Editing a minibinder against excinuclease ABC subunit C

The binder covers an exposed strand edge and a neighboring helical surface of its target, excinuclease ABC subunit C from Hyphomicrobiales, or possibly one domain of that protein. This 93-residue minibinder lays its fifth strand along the target's strand and rests its second helix against the helices.

Target sequence: MWYVYFLQLANGSIYVGSTNDLHRRFGAHQRGQVISNKPYLPVTVKSYMAVPTERQARELERYFKSGSGKVFAKKRLCSDRDQNP

Starting binder: MKIKKEDKKEVEKVLGGELIERRDKKKGEVIFDAYLLHKGKLYALEFIFGEYYAEYNVYDAKTKKLVLHLFTPRSKDSLGEQMIDFVKFFQSL

Structure prediction before any mutation:
């Protein structure tokens, strides 16, 4: 299985990535080994999608980096903090 | 946790078919099953709502193979709104 995952960064932004090993990749983020996100630690995994293939995961990642994908992700994939004090 | 009759009708309109409710008492989940025809292919959808989370499963209705699984926090929005937003997302792919 391949995963598309959604992190909430410390600045409130959403990072979208893909991996075949979600636990290893999340650990790399927490240790500051993903340079683009290092200034925005700590991170939390909010949501993930699982799909059968790497190609499908890459296509989903591109979708969620697009305008339409960002709207859905912000509304549904990273929003529980806005509704849970 | 229950879906209102008007919300169920709205979800069924977006799906083009029936939304079937069931419950998993052990996990405290309400589950909805449906079919969706999209781009000439039939999908089986499973919407799972727990207290703090939602899961969405899409299967090829003929082969039963998993097409997509989504795990996410549940919002306080209605179950109908959450399901409609997922269906529209899937249809945009």
């Amino acid at each position: 299985m391949w995963y598309v995952y959604f992190l909430q960064l410390a600045n409130g932004s959403i990072y979208v990535g893909s991996t075949n090993d979600l636990h290893r990749r999340f650990g790399a983020h927490q240790r500051g080994q993903v340079i683009s996100n290092k200034p925005y630690l700590p991170v939390t995994v909010k949501s993930y999608m699982a799909v059968p293939t790497e190609r499908q995961a890459r296509e989903l990642e591109r979708y969620f980096k697009s305008g339409s994908g960002k709207v859905f992700a912000k509304k549904r994939l990273c929003s529980d903090r806005d509704q849970n004090p | 946790m229950k879906i209102k009759k008007e919300d169920k009708k709205e979800v069924e309109k977006v799906l083009g078919g029936e939304l079937i409710e069931r419950r998993d008492k052990k996990k405290g989940e309400v589950i909805f099953d449906a079919y969706l025809l999209h781009k000439g292919k039939l999908y089986a959808l499973e919407f799972i709502f727990g207290e703090y989370y939602a899961e969405y499963n899409v299967y090829d209705a003929k082969t039963k193979k998993l097409v997509l699984h989504l795990f996410t926090p549940r919002s306080k929005d209605s179950l109908g709104e959450q399901m409609i937003d997922f269906v529209k997302f899937f249809q945009s792919l």

Every structure and binding effect described here is a computed prediction, not a measurement. Each step edits the reference, meaning the best design so far, and is compared with it.

Step 1 is F71Y+D77A. The binder's Phe71 lies against the target's Tyr48 and shares a backbone hydrogen bond with it, while its Asp77 forms a salt bridge with the target's Arg76. The variant is predicted to bind about as tightly as the reference, which stays. Tyr71 keeps both interactions, but Ala77 only grazes Arg76. Unless the edits offset each other, the added hydroxyl is tolerated and this salt bridge is dispensable.

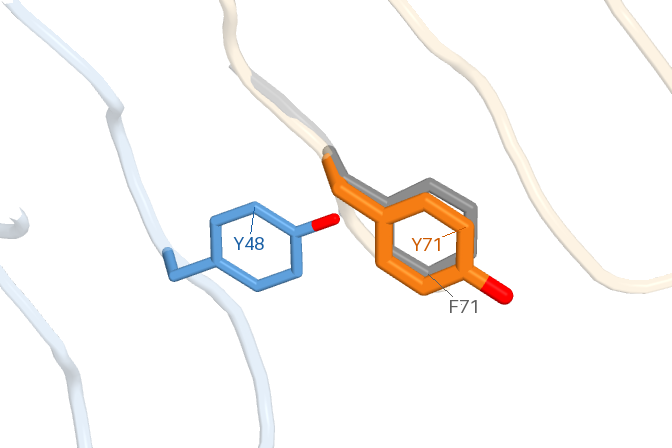
F71Y beside the target's Tyr48, with the old side chain in gray, the new one in orange and target residues in blue. Each close-up shows one of several predicted models, with close polar atoms joined by dashes; a bond that most other predictions lack is treated as absent in the text.

Step 2 is P73F, replacing a strand proline that rests on the target's Lys46. Here the prediction is better binding, and the variant becomes the reference. Phe73 reaches the target's Arg81 as well as Lys46, although the binder's His69 loses touch with Tyr48. An aromatic ring can lie along the hydrocarbon stems of lysine and arginine, and removing proline may also suit the strand.

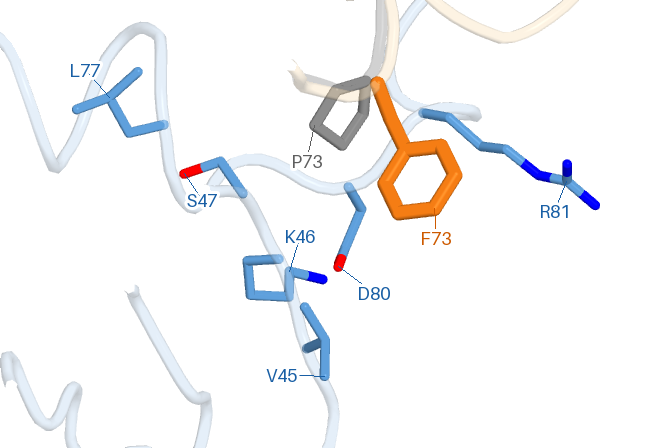
P73F with the target's Lys46, Ser47, Leu77 and Arg81.

Step 3 is L68G, at a leucine that sits against the target's Val51. After this edit, the binder shows a predicted loss in affinity. Gly68 merely brushes the target's Ala50. Glycine offers no hydrophobic cover and makes a strand more flexible, either of which could explain the loss.

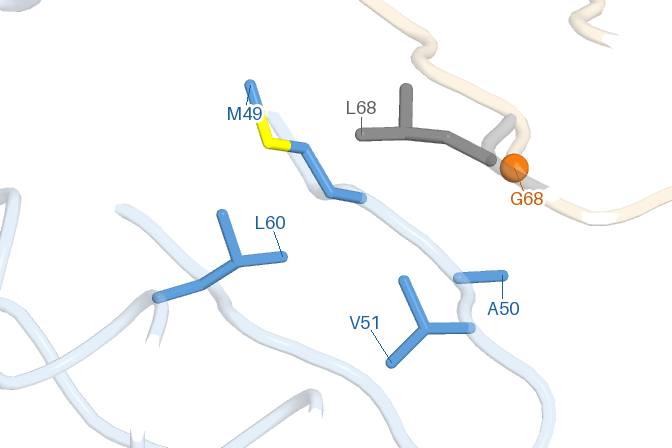
L68G with the target's Met49, Ala50, Val51 and Leu60.

Step 4, F71I, changes the ring that lies on the target's Tyr48. The modelled binder holds on far more loosely than the reference. Ile71 keeps the backbone hydrogen bond and still meets Tyr48, so the contacts alone do not explain the drop. A flat aromatic face probably fits that tyrosine better than a branched side chain does.

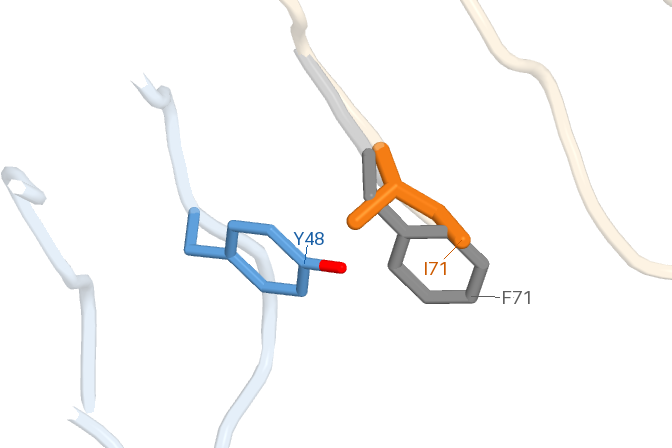
F71I next to the target's Tyr48.

Step 5 is Q82Y+D85Y, both in the binder's second helix. Gln82 scarcely reaches the target's Arg76, while Asp85 forms salt bridges with the target's Lys75 and Arg76. By prediction, this variant should bind about as well as the reference, and it is not kept.

Tyr82 now rests on Arg76, and Tyr85 on Arg76, Lys75 and the target's Phe72. The binder's Glu81 gains a salt bridge to Arg76 and its Phe73 a backbone hydrogen bond to Lys46, while its Thr72, Ser75 and Ser92 lose hydrogen bonds. The new interactions may roughly repay the lost ones.

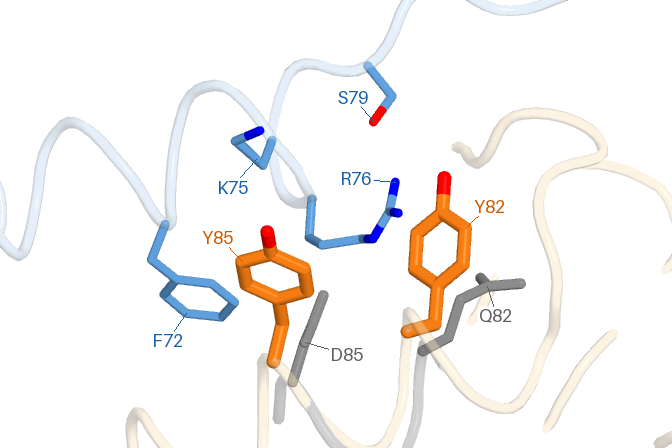
Q82Y+D85Y with the target's Phe72, Lys75, Arg76 and Ser79.

Step 6, D85E, lengthens the acid that pairs with the target's Lys75 and Arg76. This one is set aside, with weaker predicted binding. Glu85 keeps the salt bridges, but the binder's Leu93 loses contact with the target's Tyr63. Perhaps fitting the longer acid nudges the helix; the right charge alone does not seem to be enough.

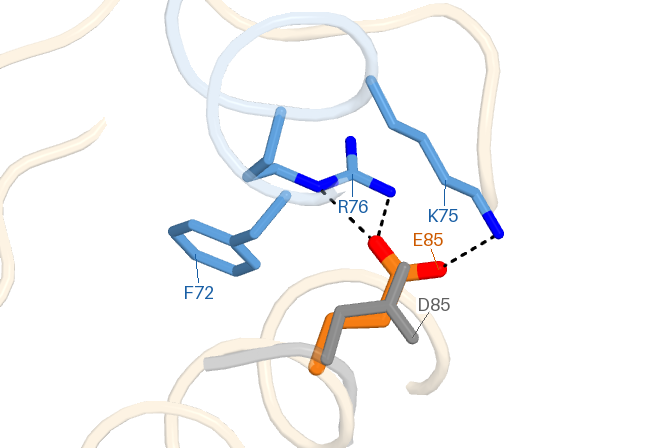
D85E with the target's Phe72, Lys75 and Arg76.

Step 7 is Q82F, at the glutamine on the fringe of the target's Arg76. Predicted binding is about as tight as the reference's. Phe82 settles on Arg76, and the new bonds from the binder's Glu81 and Phe73 seen in step 5 return. However, its Ser75 lets go of Arg76, and its Ser92 and Leu93 of Tyr63. The ring seems to trade contacts without adding strength.

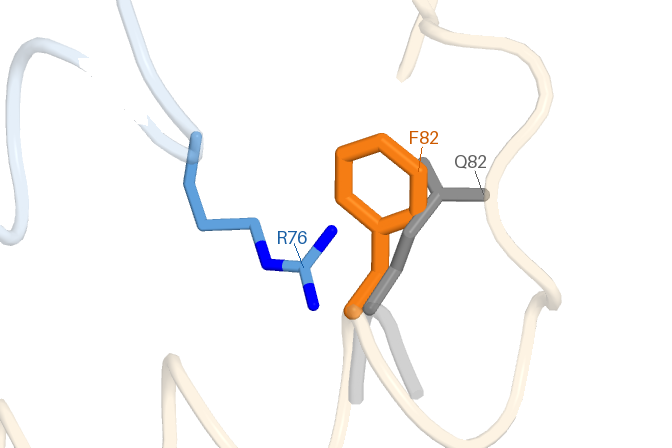
Q82F beside the target's Arg76.

Step 8, L68W, returns to the leucine against the target's Val51. The computed result is much worse binding. Trp68 touches the target's Met49 as well as Val51, but the extra contact brings no benefit. Its large ring system is probably hard to accommodate here.

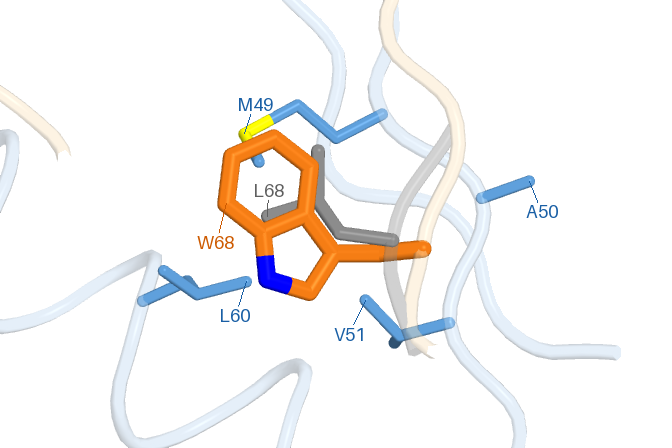
L68W with the target's Met49, Ala50, Val51 and Leu60.

Step 9 is L93M, at the binder's C-terminal residue, which lies on the target's Leu60 and Tyr63. Afterward, modelled affinity is on a par with the reference. Met93 keeps Leu60 and gives up Tyr63, while the binder's Tyr52 picks up the target's Pro85. The chain end may simply be forgiving of another hydrophobic residue.

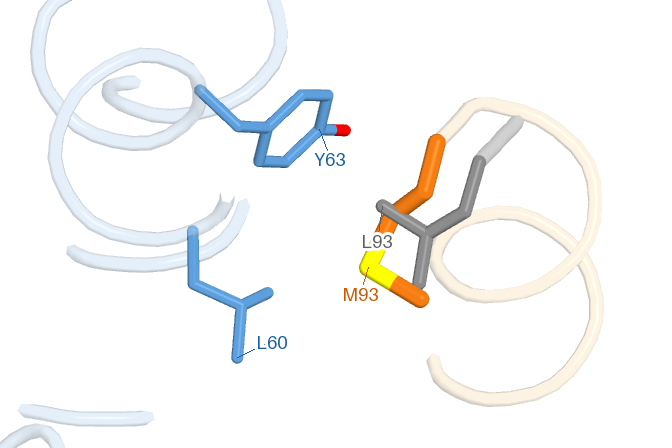
L93M with the target's Leu60 and Tyr63.

Step 10 is L68I+F89V. The binder's Leu68 touches Val51, and its Phe89 nestles among the target's Met49, Tyr63, Phe64 and Phe72. The variant is expected to hold on about as tightly as the reference, which stays. Ile68 only skims Ala50 and Val51, Val89 keeps the aromatic neighbors but loses Met49, and the binder's Ser92 loses its hydrogen bond to Tyr63. Both replacements are hydrophobic, which may matter more than these particular contacts.

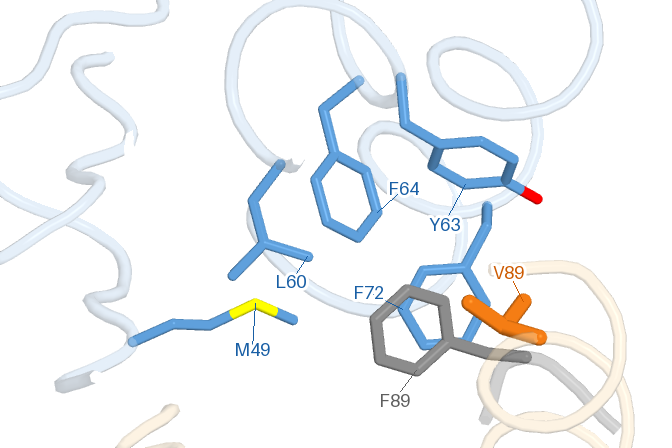
F89V with the target's Met49, Leu60, Tyr63, Phe64 and Phe72.

Step 11 is F71M+F89Y, changing the ring on the target's Tyr48 and the ring in its hydrophobic pocket around Phe64. This variant should bind far less tightly, according to the prediction. Both new residues keep their predecessors' partners, and the binder's His69 and Thr72 even add contacts. A lost aromatic face or a buried hydroxyl could be responsible, but this step cannot separate them.

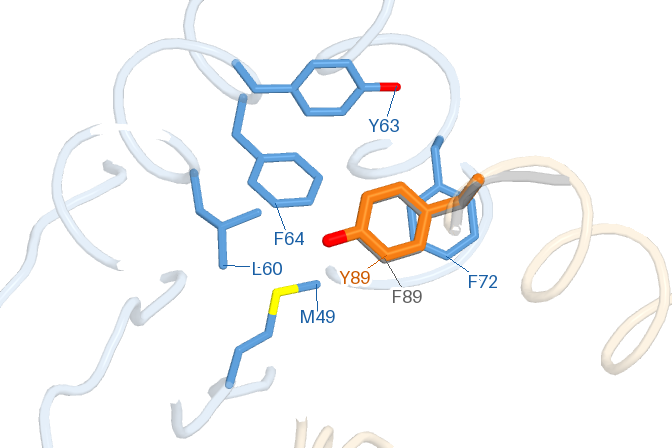
F89Y with the target's Met49, Tyr63, Phe64 and Phe72.

Step 12 is Y52K+L68F. The binder's Tyr52 has only glancing contact with the target's Arg81, and its Leu68 rests on Val51. The predicted verdict is no gain, no loss, so neither edit is kept. Lys52 stays at the margin, while Phe68 spreads across the target's Met49, Val51 and Leu60. A plain ring apparently fits where tryptophan does not.

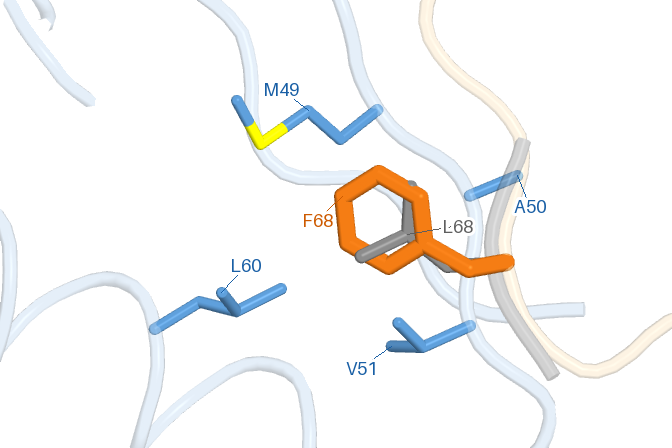
L68F with the target's Met49, Ala50, Val51 and Leu60.

Step 13, L68Y, again replaces the leucine on the target's Val51. The variant is predicted to bind less tightly than the reference. Tyr68 meets Met49, Val51 and Leu60, just as phenylalanine does. That points to its hydroxyl, which may give up water without finding a polar partner on this greasy patch.

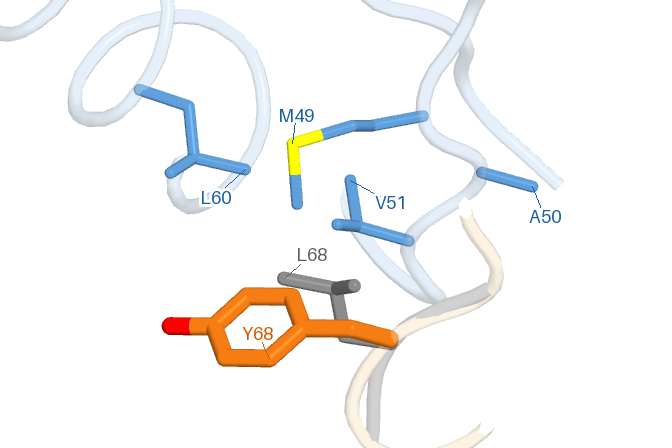
L68Y with the target's Met49, Ala50, Val51 and Leu60.

Step 14 is G28D, in the binder's second strand, where the glycine makes no lasting contact with the target. Computed binding comes out about the same. Asp28 also stays clear of the target, which probably explains the indifference.

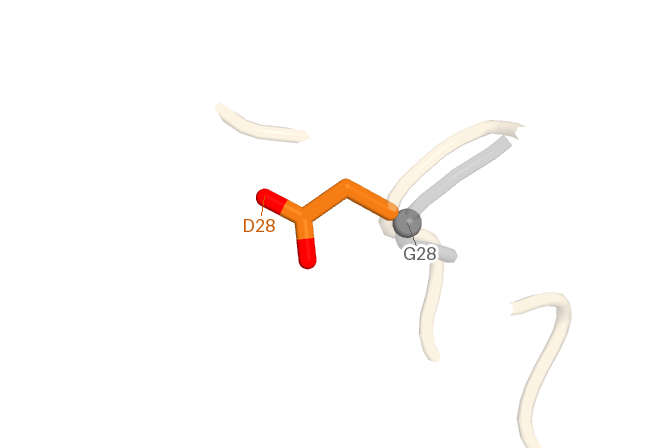
G28D, with no target residue close enough to be drawn.

Step 15 is Y52K alone, at the loop tyrosine that grazes the target's Arg81. After the edit, predicted affinity roughly matches the reference. Lys52 has no persistent target contact. Its neutrality here suggests that L68F is also close to neutral in step 12.

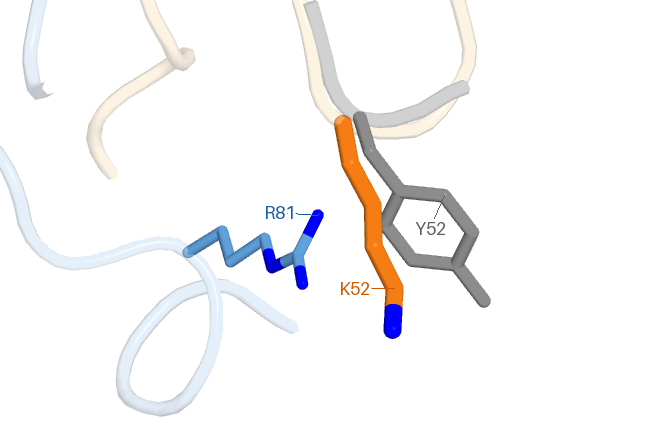
Y52K near the target's Arg81.

Step 16 is F89Y alone, at the ring surrounded by the target's Met49, Tyr63, Phe64 and Phe72. The modelled grip is far looser than the reference's. Tyr89 keeps those neighbors, but the binder's Leu93 comes off Leu60 and Tyr63, despite added contacts at its Leu68 and His69.

Since the pocket accepts valine in step 10, the likely problem is the added bulk and polarity of the hydroxyl. This edit could account for step 11 by itself, leaving the effect of F71M unknown.

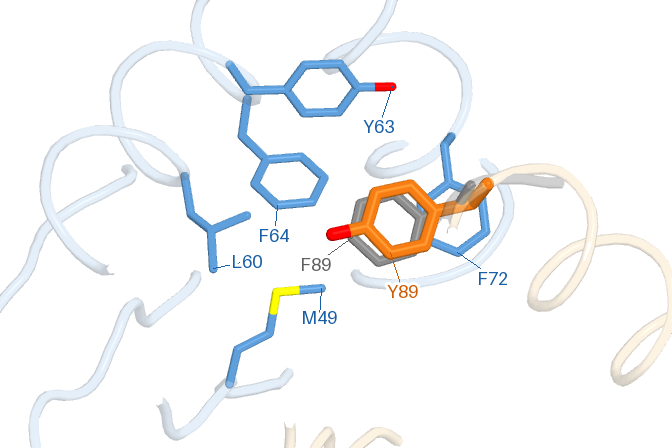
F89Y among the target's Met49, Leu60, Tyr63, Phe64 and Phe72.

Step 17 is L93I, at the terminal leucine on the target's Leu60 and Tyr63. In the model, this variant should bind about as well as the reference. Ile93 keeps both partners. Together with methionine, it suggests that exact shape matters little among similar hydrophobic residues here.

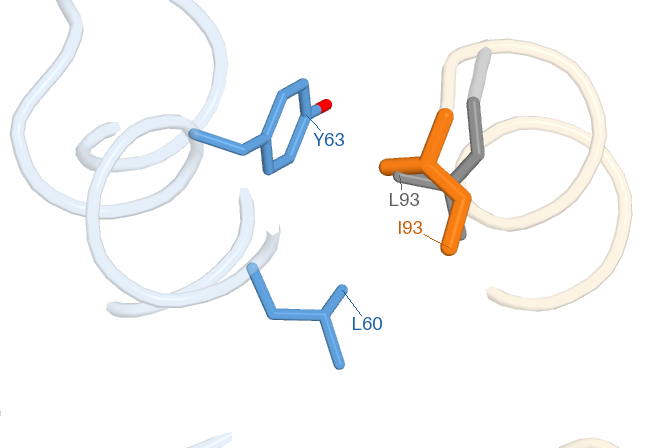
L93I with the target's Leu60 and Tyr63.

Step 18 is E18K+F73P. The binder's Glu18 has no regular target partner, while its Phe73 lies on Lys46 and Arg81. Predicted binding is worse, and the pair is dropped. Lys18 stays out of contact, Pro73 reaches only Lys46, and the binder's His69 regains Tyr48. This mirrors step 2, so the proline is the likely cause, though the charge reversal is not tested alone.

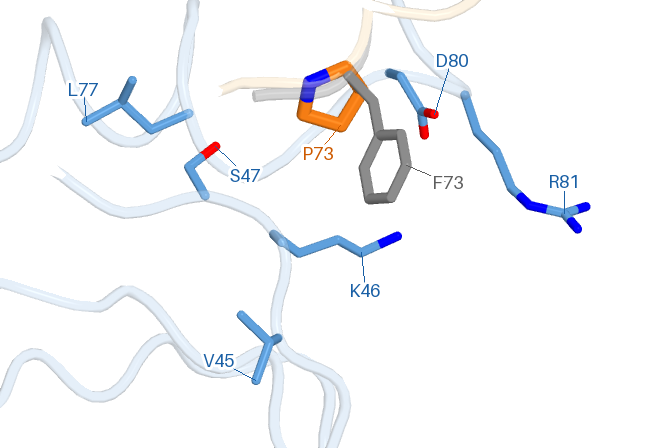
F73P with the target's Lys46, Ser47, Leu77 and Arg81.

Step 19 is Q82R+S92D. The binder's Gln82 just reaches the target's Arg76, and its Ser92 hydrogen bonds to the target's Tyr63. The variant is predicted to bind more tightly and becomes the reference. Asp92 keeps the hydrogen bond and also presses against Tyr63, while Arg82 lies against Arg76 despite their like charges. The binder's Glu81 gains a salt bridge to Arg76 and its Lys76 a backbone hydrogen bond to the target's Asp82, while its Ser75 releases Arg76.

A carboxylate is a good acceptor for a tyrosine hydroxyl, and nearby acids may make the paired arginines tolerable. Neither edit is tested alone, so the credit belongs to the pair.

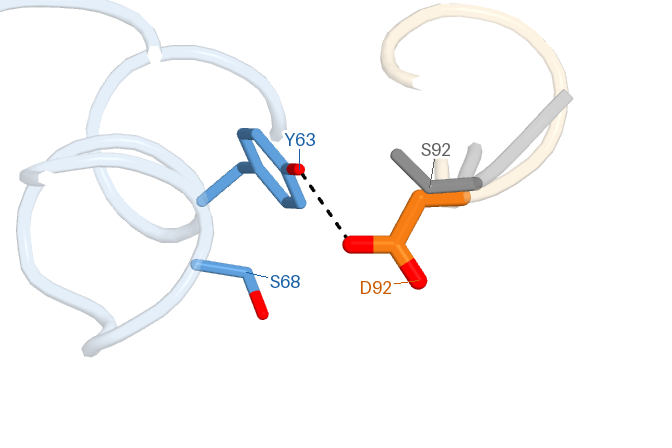
S92D with the target's Tyr63 and Ser68.

That design is the overall best. It carries P73F+Q82R+S92D, has a confidently modelled interface, and is predicted to bind far better than the starting binder.

Final binder: MKIKKEDKKEVEKVLGGELIERRDKKKGEVIFDAYLLHKGKLYALEFIFGEYYAEYNVYDAKTKKLVLHLFTFRSKDSLGERMIDFVKFFQDL

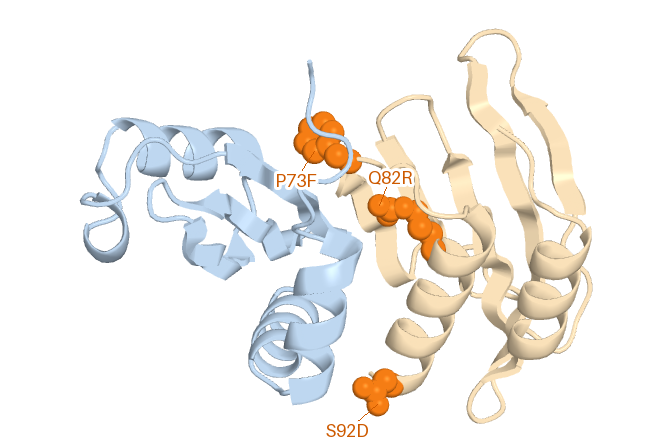
The final complex, with the target in pale blue, the binder in pale orange and the side chains that differ from the start as orange spheres.

Along this target's strand, the predictions favor a binder that pairs backbones through positions 69 and 71, with Leu70 against the target's Met49 and Leu77, and Thr72 hydrogen bonded to its Ser47. Binder position 71 appears to want an aromatic ring on Tyr48, and fares badly with isoleucine. Position 73 prefers phenylalanine to proline beside the target's Lys46. Position 68 suits leucine, and apparently isoleucine or phenylalanine, but not glycine, tyrosine or tryptophan.

On the helical surface, the predictions favor a purely hydrophobic residue at binder position 89, with tyrosine the one to avoid, and leucine, isoleucine or methionine at 93. The target's Lys75 and Arg76 are met by the binder's acids, with aspartate preferred to glutamate at 85, though not every salt bridge seems essential. Arg82 and Asp92 are favored together. Throughout, extra contacts are a poor guide to predicted affinity, and side chains do best when their size and polarity match the surface beneath them.